The target is a recombinase family protein from Actinokineospora.

Target sequence: MATPVVYGYIRTATEDPAGVLEYRAAIEVLCAREGWELGAVFQDVGSPLDAEGRPGFRGLLDAAAMPRTTAVVLVDSTHLSPRPAMQAELAARICRTGAAVTVVHGAVPEPDHRHETHGGPGVQ

Starting nanobody, numbered sequentially along the chain like the target: QVQLVESGGGLVQAEGSLRLSCLVSGDIFDNGTYGWYRQAPGKQREFVARITSVGRTYYADSVRGRFTISKDNSKKTLYLQMGSLQPEDTAVYYCRLIYFNSYWGQGTQVTVSS

Modelled complex:
């Protein structure tokens, strides 16, 4: 059995080297908790909002499509976009690769009402 | 609000079969990744099976060939068909949905007698 592999994605509107290190650390903590191998973290630092101008996101999609990939990990949904409709569109692109979309810090995109239920018996 | 409710657990003899169901309520069924996990007394919760939004499946080695995960999008229901059950499969089984957050069911007990 191959260990599940995940990939992180970080986007910042401006250059923020300290912020990127903090986001990477948060992703690593989640992966350790889940028992997931973190393969790489893709980045679009100082990136425009346009998805087509995001080479990190393009690389992420290629990695997510690989057979062993379990999930894409974000710090929160705003790393996809500040706009909820765009968050949903980009998340759908990730999901179509077969990877799950998960976050370190929960958020609900505005166009869809999603509710978090913490009914499980353990921490995940 | 998303809720997951497992059913179909119970007592079964070794080598028997059982089908677990997980009914998902709420708005986010289509893009989610779903899985089954289990926790035996005194042990950590462990992965059993996963099905992605595109239908790709993954299994723990301990259940490969004996268990089958599936889902029915029209019924918003996740299934785990368990065959050739052994006492070591005794556990509380949980369904999980991943779509940004993780959502967990309450669990259903499966007990396999020898």

All structures and binding effects here are predictions, and none is an experimental finding.

## Mutant 1: Thr52 to Asn

Looked at binder Thr52 to Asn, in CDR2, today. Predicted call: enhances binding. Thr only rests against target loop residue Gly98, while Asn keeps that contact and hydrogen bonds to its backbone. Glycine leaves its backbone accessible, which probably suits the amide. The pose shifts, with binder Asn101 reaching target Gly106 and binder Tyr99 leaving target Ala91. Asn52 is carried forward.

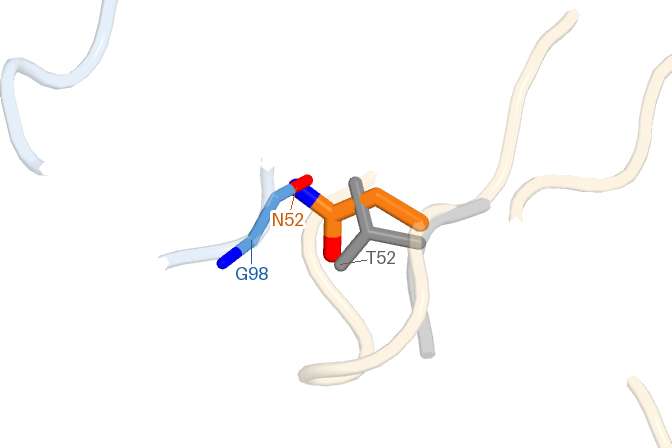
Thr52 to Asn beside target Gly98, with the old side chain gray, the new one orange and the target blue. These views use one predicted model apiece and draw its polar contacts as dashes; the text counts only contacts that most of the models share.

## Mutant 2: Arg96 to His

Binder Arg96, in CDR3, becomes His, and predicted affinity falls sharply. Arg forms a salt bridge with Glu34 on a target helix, whereas His holds no lasting contact. Shorter and mostly uncharged, His likely cannot replace that ion pair. Arg96 stays.

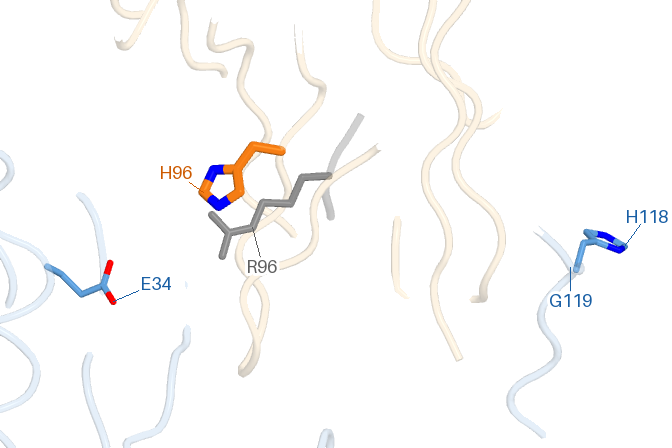
Arg96 to His, with target Glu34, His118 and Gly119.

## Mutant 3: Arg96 to His, Tyr99 to Trp

With CDR3 mutations Arg96 to His and Tyr99 to Trp, predicted recognition is far poorer than in the best design so far. Arg96 pairs with target Glu34 and Tyr99 lies against target Cys95, but the mutant has no reliable pose to compare. His96 alone already costs heavily, so Trp99 cannot be judged. Neither is kept.

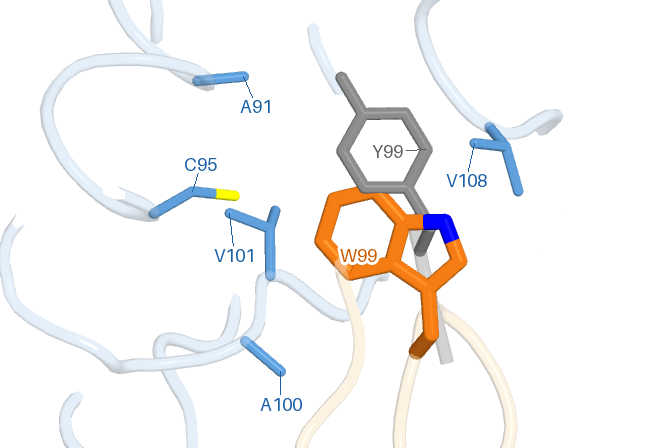
Tyr99 to Trp, with target Ala91, Cys95, Ala100, Val101 and Val108.

## Mutant 4: Thr33 to Gln, Tyr58 to Asp

Next come binder Thr33 to Gln in CDR1 and Tyr58 to Asp in CDR2. Predicted call: enhances binding. The longer Gln keeps Thr's contact with target Ala100 and adds a hydrogen bond to the backbone of target Thr70. Asp58 gives up Tyr's hydrogen bond to the target Pro67 backbone and finds no regular partner. The new bond may outweigh the lost one, but neither mutation is tested alone. Both are carried forward.

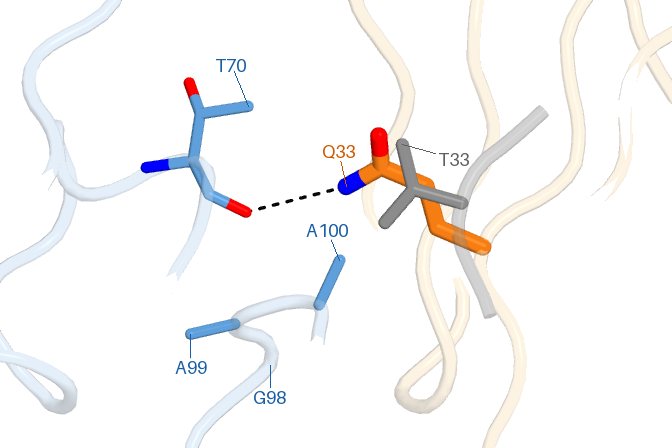
Thr33 to Gln, with target Thr70, Gly98, Ala99 and Ala100.

## Mutant 5: Ile98 to Leu

The binder takes Ile98 to Leu in CDR3, and its modelled affinity holds steady. Both side chains sit against Ala100 and Thr102 on a target strand, and Leu also reaches target Trp36. The site seems to accept either aliphatic shape, with no clear reward for the extra contact. Ile98 stays.

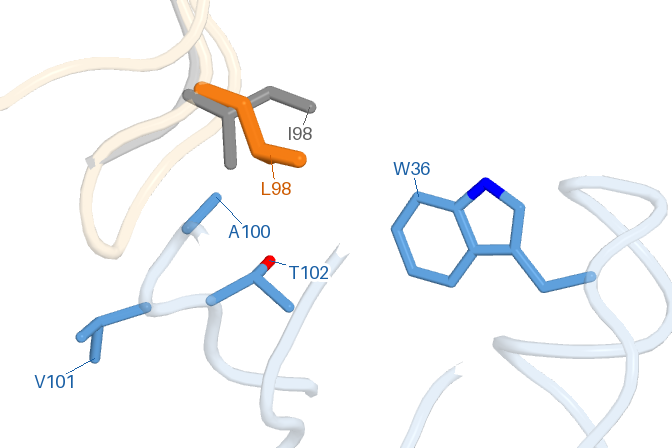
Ile98 to Leu, with target Trp36, Ala100, Val101 and Thr102.

## Mutant 6: Arg96 to Ile, Tyr99 to Gly

In the CDR3 mutant with Arg96 to Ile and Tyr99 to Gly, computed recognition is much poorer than in the best design so far. No dependable pose emerges. Ile has no charge to offer target Glu34, and Gly has no ring to lay on target Cys95. Either loss could matter, and both mutations are dropped.

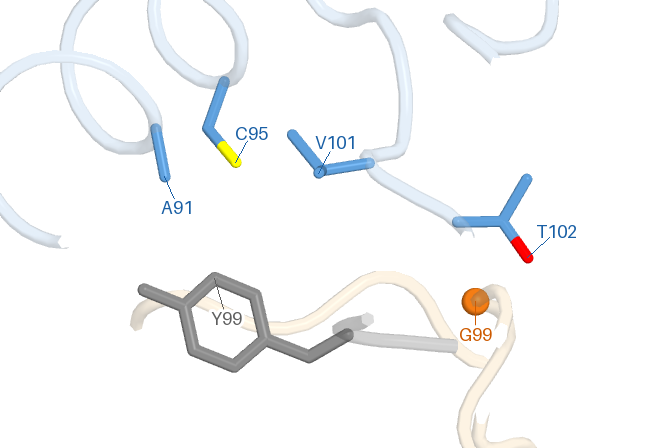
Tyr99 to Gly, laid onto the earlier design's pose, with target Ala91, Cys95, Val101 and Thr102.

## Mutant 7: Ile98 to Tyr

Looked at binder Ile98 to Tyr. Predicted call: greatly reduces binding. Ile's packing on target Ala100 and Thr102 gives way to glancing contacts with these, Trp36 and Val101. Since Leu is tolerated, the large, rigid ring probably fits this strand surface poorly. Ile98 stays.

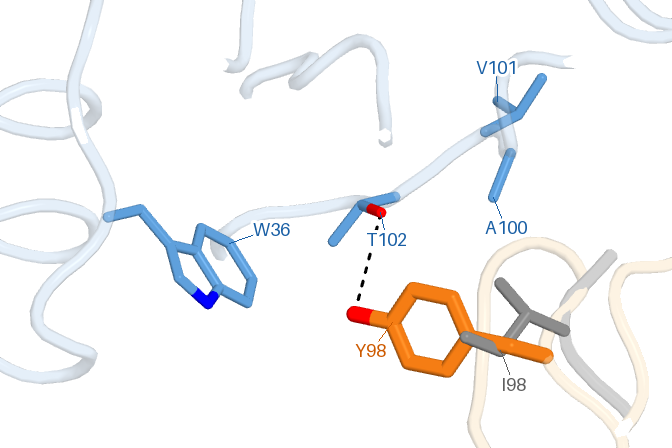
Ile98 to Tyr, with target Trp36, Ala100, Val101 and Thr102.

## Mutant 8: Arg96 to Asn

Binder Arg96 changes to Asn, and expected affinity falls. The salt bridge to target Glu34 disappears, and in the shifted pose binder Gln33 loses its hydrogen bond to target Thr70. A short, neutral amide apparently cannot stand in for a long, charged side chain. The mutation is dropped.

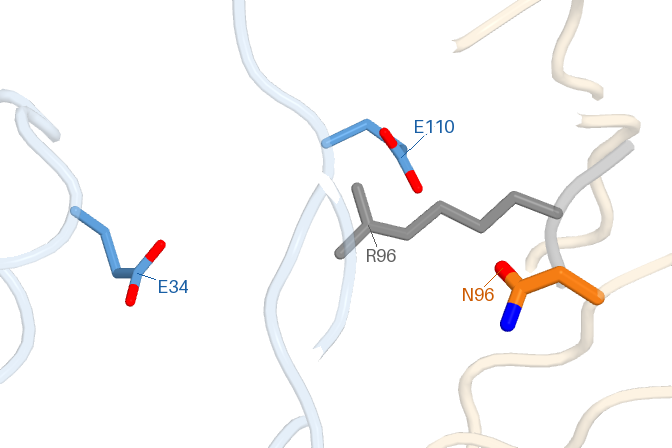
Arg96 to Asn, with target Glu34 and Glu110.

## Mutant 9: Ile28 to Val, Asn31 to Leu

With CDR1 mutations Ile28 to Val and Asn31 to Leu, predicted recognition is poorer than in the best design so far. Position 28 has no consistent target contact either way. Leu31 packs against target Cys95, which Asn only brushes, so these contacts do not explain the decline. Neither is kept.

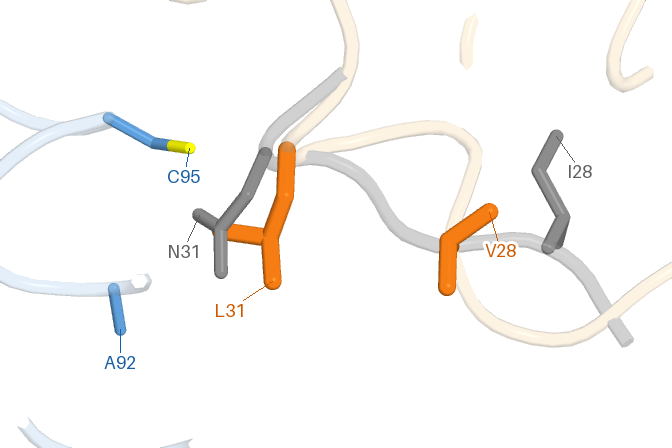
Asn31 to Leu and Ile28 to Val, with target Ala92 and Cys95.

## Mutant 10: Gln33 to Arg, Phe100 to Ile

Today's mutations are binder Gln33 to Arg and, in CDR3, Phe100 to Ile. Predicted call: greatly reduces binding. The mutant has no trustworthy pose. In the best design so far, Gln33 bonds to target Thr70, and Phe100 nestles among target Ser77, Leu80, Ala91, Val101 and Val103 while its backbone pairs with the target strand. Arg may be too long and Ile too small, but their effects cannot be separated here. Both are dropped.

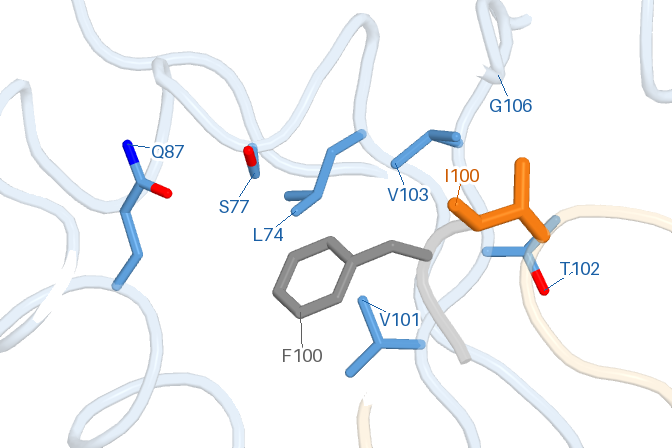
Phe100 to Ile, with target Leu74, Ser77, Gln87, Val101, Thr102, Val103 and Gly106.

## Mutant 11: Asn52 to Tyr, Asn101 to Thr

The binder takes Asn52 to Tyr in CDR2 and Asn101 to Thr in CDR3, and predicted affinity falls steeply. Tyr52 touches target Thr70 and Gly98 but loses the hydrogen bond to Gly98. Thr101 gives up packing on target Gly106 and a hydrogen bond to the Ala107 backbone, merely grazing Val108 and Gly120.

The pose moves, and binder Gln33 and Arg56 gain hydrogen bonds. However, binder Arg50, Ile98 and Phe100 lose contact with target Thr70, Thr102 and Leu80, respectively. The new bonds apparently do not compensate, and neither mutation is kept.

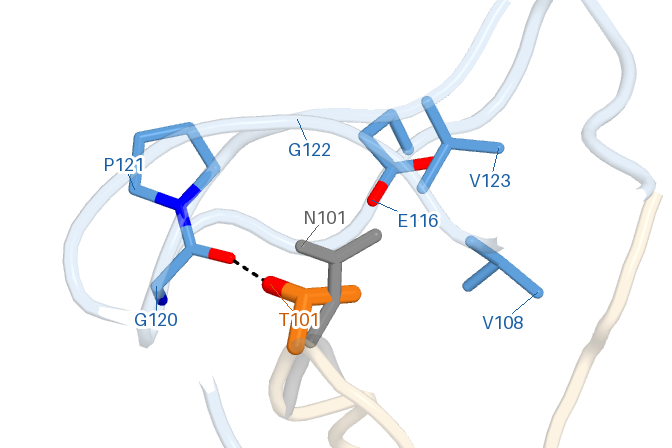
Asn101 to Thr, with the old binder laid onto the new pose, near target Val108, Glu116 and Gly120 to Val123.

## Mutant 12: Val54 to Ile, Arg96 to Ser

With binder Val54 to Ile in CDR2 and Arg96 to Ser in CDR3, modelled recognition is poorer than in the best design so far. Ile54 keeps Val's contact with target Gly98 and adds the target's own Arg96. Ser cannot form the salt bridge to target Glu34, and binder Gln33 and Arg50 both lose their contacts with target Thr70. The pair is dropped.

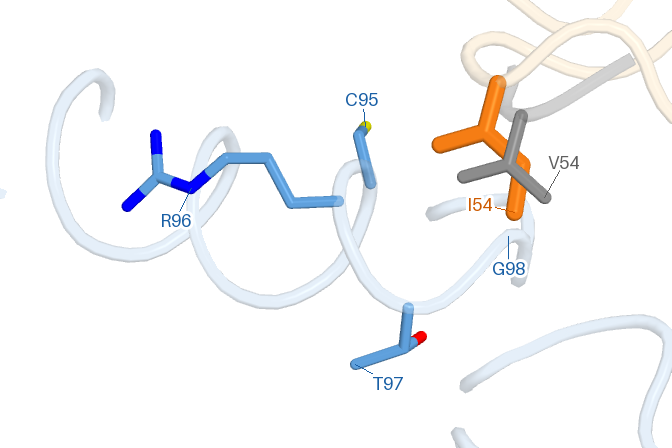
Val54 to Ile, with target Cys95, Arg96, Thr97 and Gly98.

## Mutant 13: Val54 to Ile

Looked at binder Val54 to Ile alone. Predicted call: leaves binding about the same. The extra carbon again extends contact from target Gly98 to target Arg96, without evident benefit. This points to Ser96 as the liability in the previous mutant. The best design so far is unchanged.

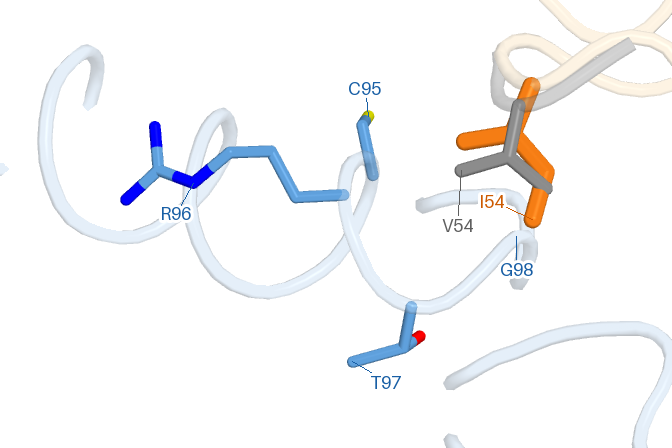
Val54 to Ile as a single mutation, with target Cys95, Arg96, Thr97 and Gly98.

## Mutant 14: Gly55 to Asp

Binder Gly55, in CDR2, becomes Asp, and computed affinity holds steady. Neither residue keeps any contact with the target, so the added charge probably has little to act on. Gly55 stays.

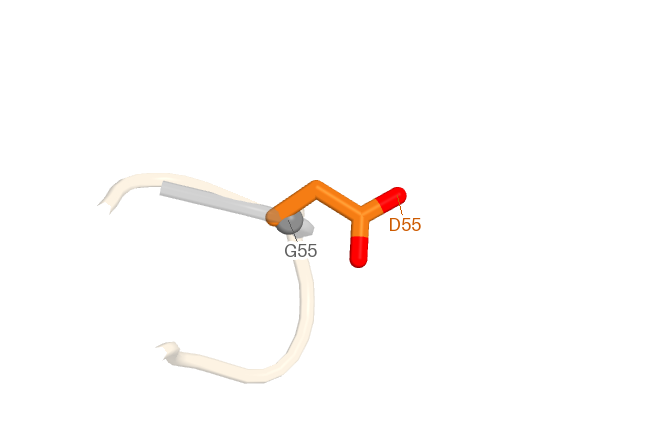
Gly55 to Asp, with no target residue close enough to draw.

## Mutant 15: Ile98 to Leu, Phe100 to Ile

In the CDR3 mutant with Ile98 to Leu and Phe100 to Ile, predicted recognition is poorer than in the best design so far. Leu98 again adds target Trp36. Ile100 retains the backbone hydrogen bonds and the packing on target Val101 and Val103, but no longer reaches the helical Ser77, Leu80 and Ala91. Since Leu98 alone is neutral, losing the Phe ring is the likely cost. Neither is kept.

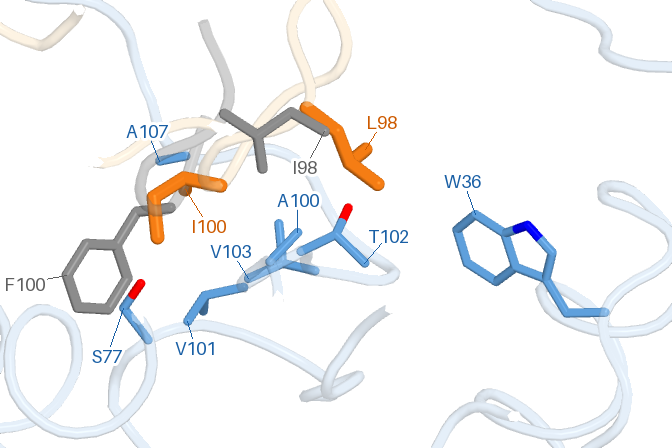
Phe100 to Ile and Ile98 to Leu, with target Trp36, Ser77, Ala100 to Val103 and Ala107.

## Mutant 16: Asn101 to Leu

Next is binder Asn101 to Leu. Predicted call: leaves binding about the same. Leu loses the hydrogen bond to target Ala107 and only skims target Val103 and Gly106. As the pose adjusts, binder Ile98 leaves target Thr102, but binder Tyr99 and Phe100 reach target Val108, and Phe100 also reaches Pro109. This nonpolar packing may offset the losses. Asn101 stays.

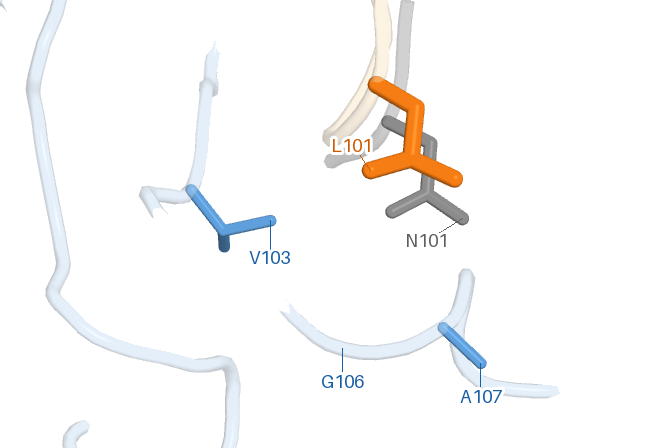
Asn101 to Leu, with target Val103, Gly106 and Ala107.

## Mutant 17: Gly32 to Ala, Val54 to Ile

The binder takes Gly32 to Ala in CDR1 with Val54 to Ile in CDR2, and predicted affinity rises. Ile54 adds target Arg96 as before, while position 32 has no persistent target contact as Gly or Ala. Ile54 alone is neutral, so the gain seems to need Ala32, alone or in combination. Ala might stiffen CDR1, though the contacts do not show why it would help. Both are carried forward.

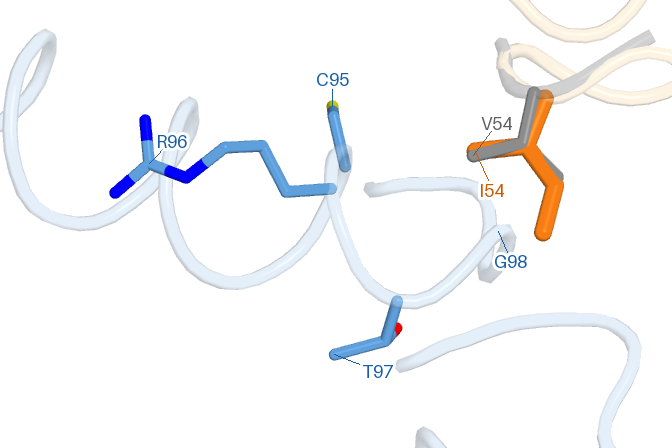
Val54 to Ile in the Ala32 mutant, with target Cys95, Arg96, Thr97 and Gly98.

## The final design

Mutant 17 is the best overall, combining Gly32 to Ala, Thr33 to Gln, Thr52 to Asn, Val54 to Ile and Tyr58 to Asp. It is predicted to bind far better than the starting nanobody, with a confidently modelled interface.

Final sequence: QVQLVESGGGLVQAEGSLRLSCLVSGDIFDNAQYGWYRQAPGKQREFVARINSIGRTDYADSVRGRFTISKDNSKKTLYLQMGSLQPEDTAVYYCRLIYFNSYWGQGTQVTVSS

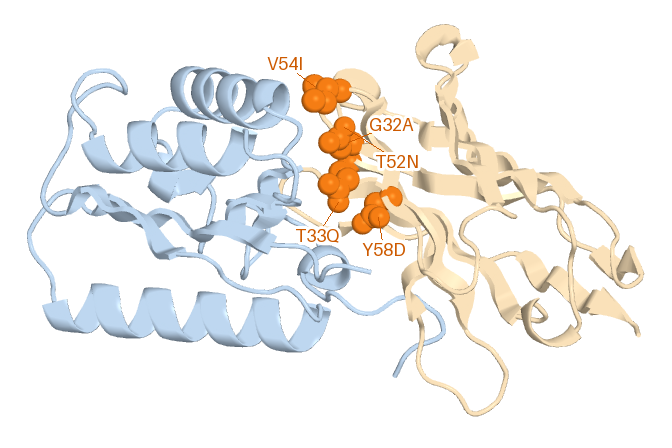
The final complex, with the target pale blue, the binder pale orange and the changed side chains as orange spheres.

## What this target wants

In CDR3, the predictions favor Arg96 for its salt bridge to target Glu34, and every mutant lacking it fares worse. They favor Phe100, whose backbone pairs with the target strand at Val101 to Val103 while its ring reaches the neighboring helices. Position 98 suits Ile or Leu against target Ala100 and Thr102. Tyr99 covers target Cys95 but is never changed alone, and position 101 accepts Asn or Leu.

In CDR1 and CDR2, the predictions favor amides that reach the target's loop backbone: Asn52 to Gly98 and, less certainly, Gln33 to Thr70, tested with Asp58. Ala32 and Ile54 help as a pair.

The predictions argue against removing the charge at binder position 96, putting Tyr at 98 or shrinking Phe100 to Ile. Extra nonpolar contact alone, as with Leu98 or Ile54, brings no clear predicted gain.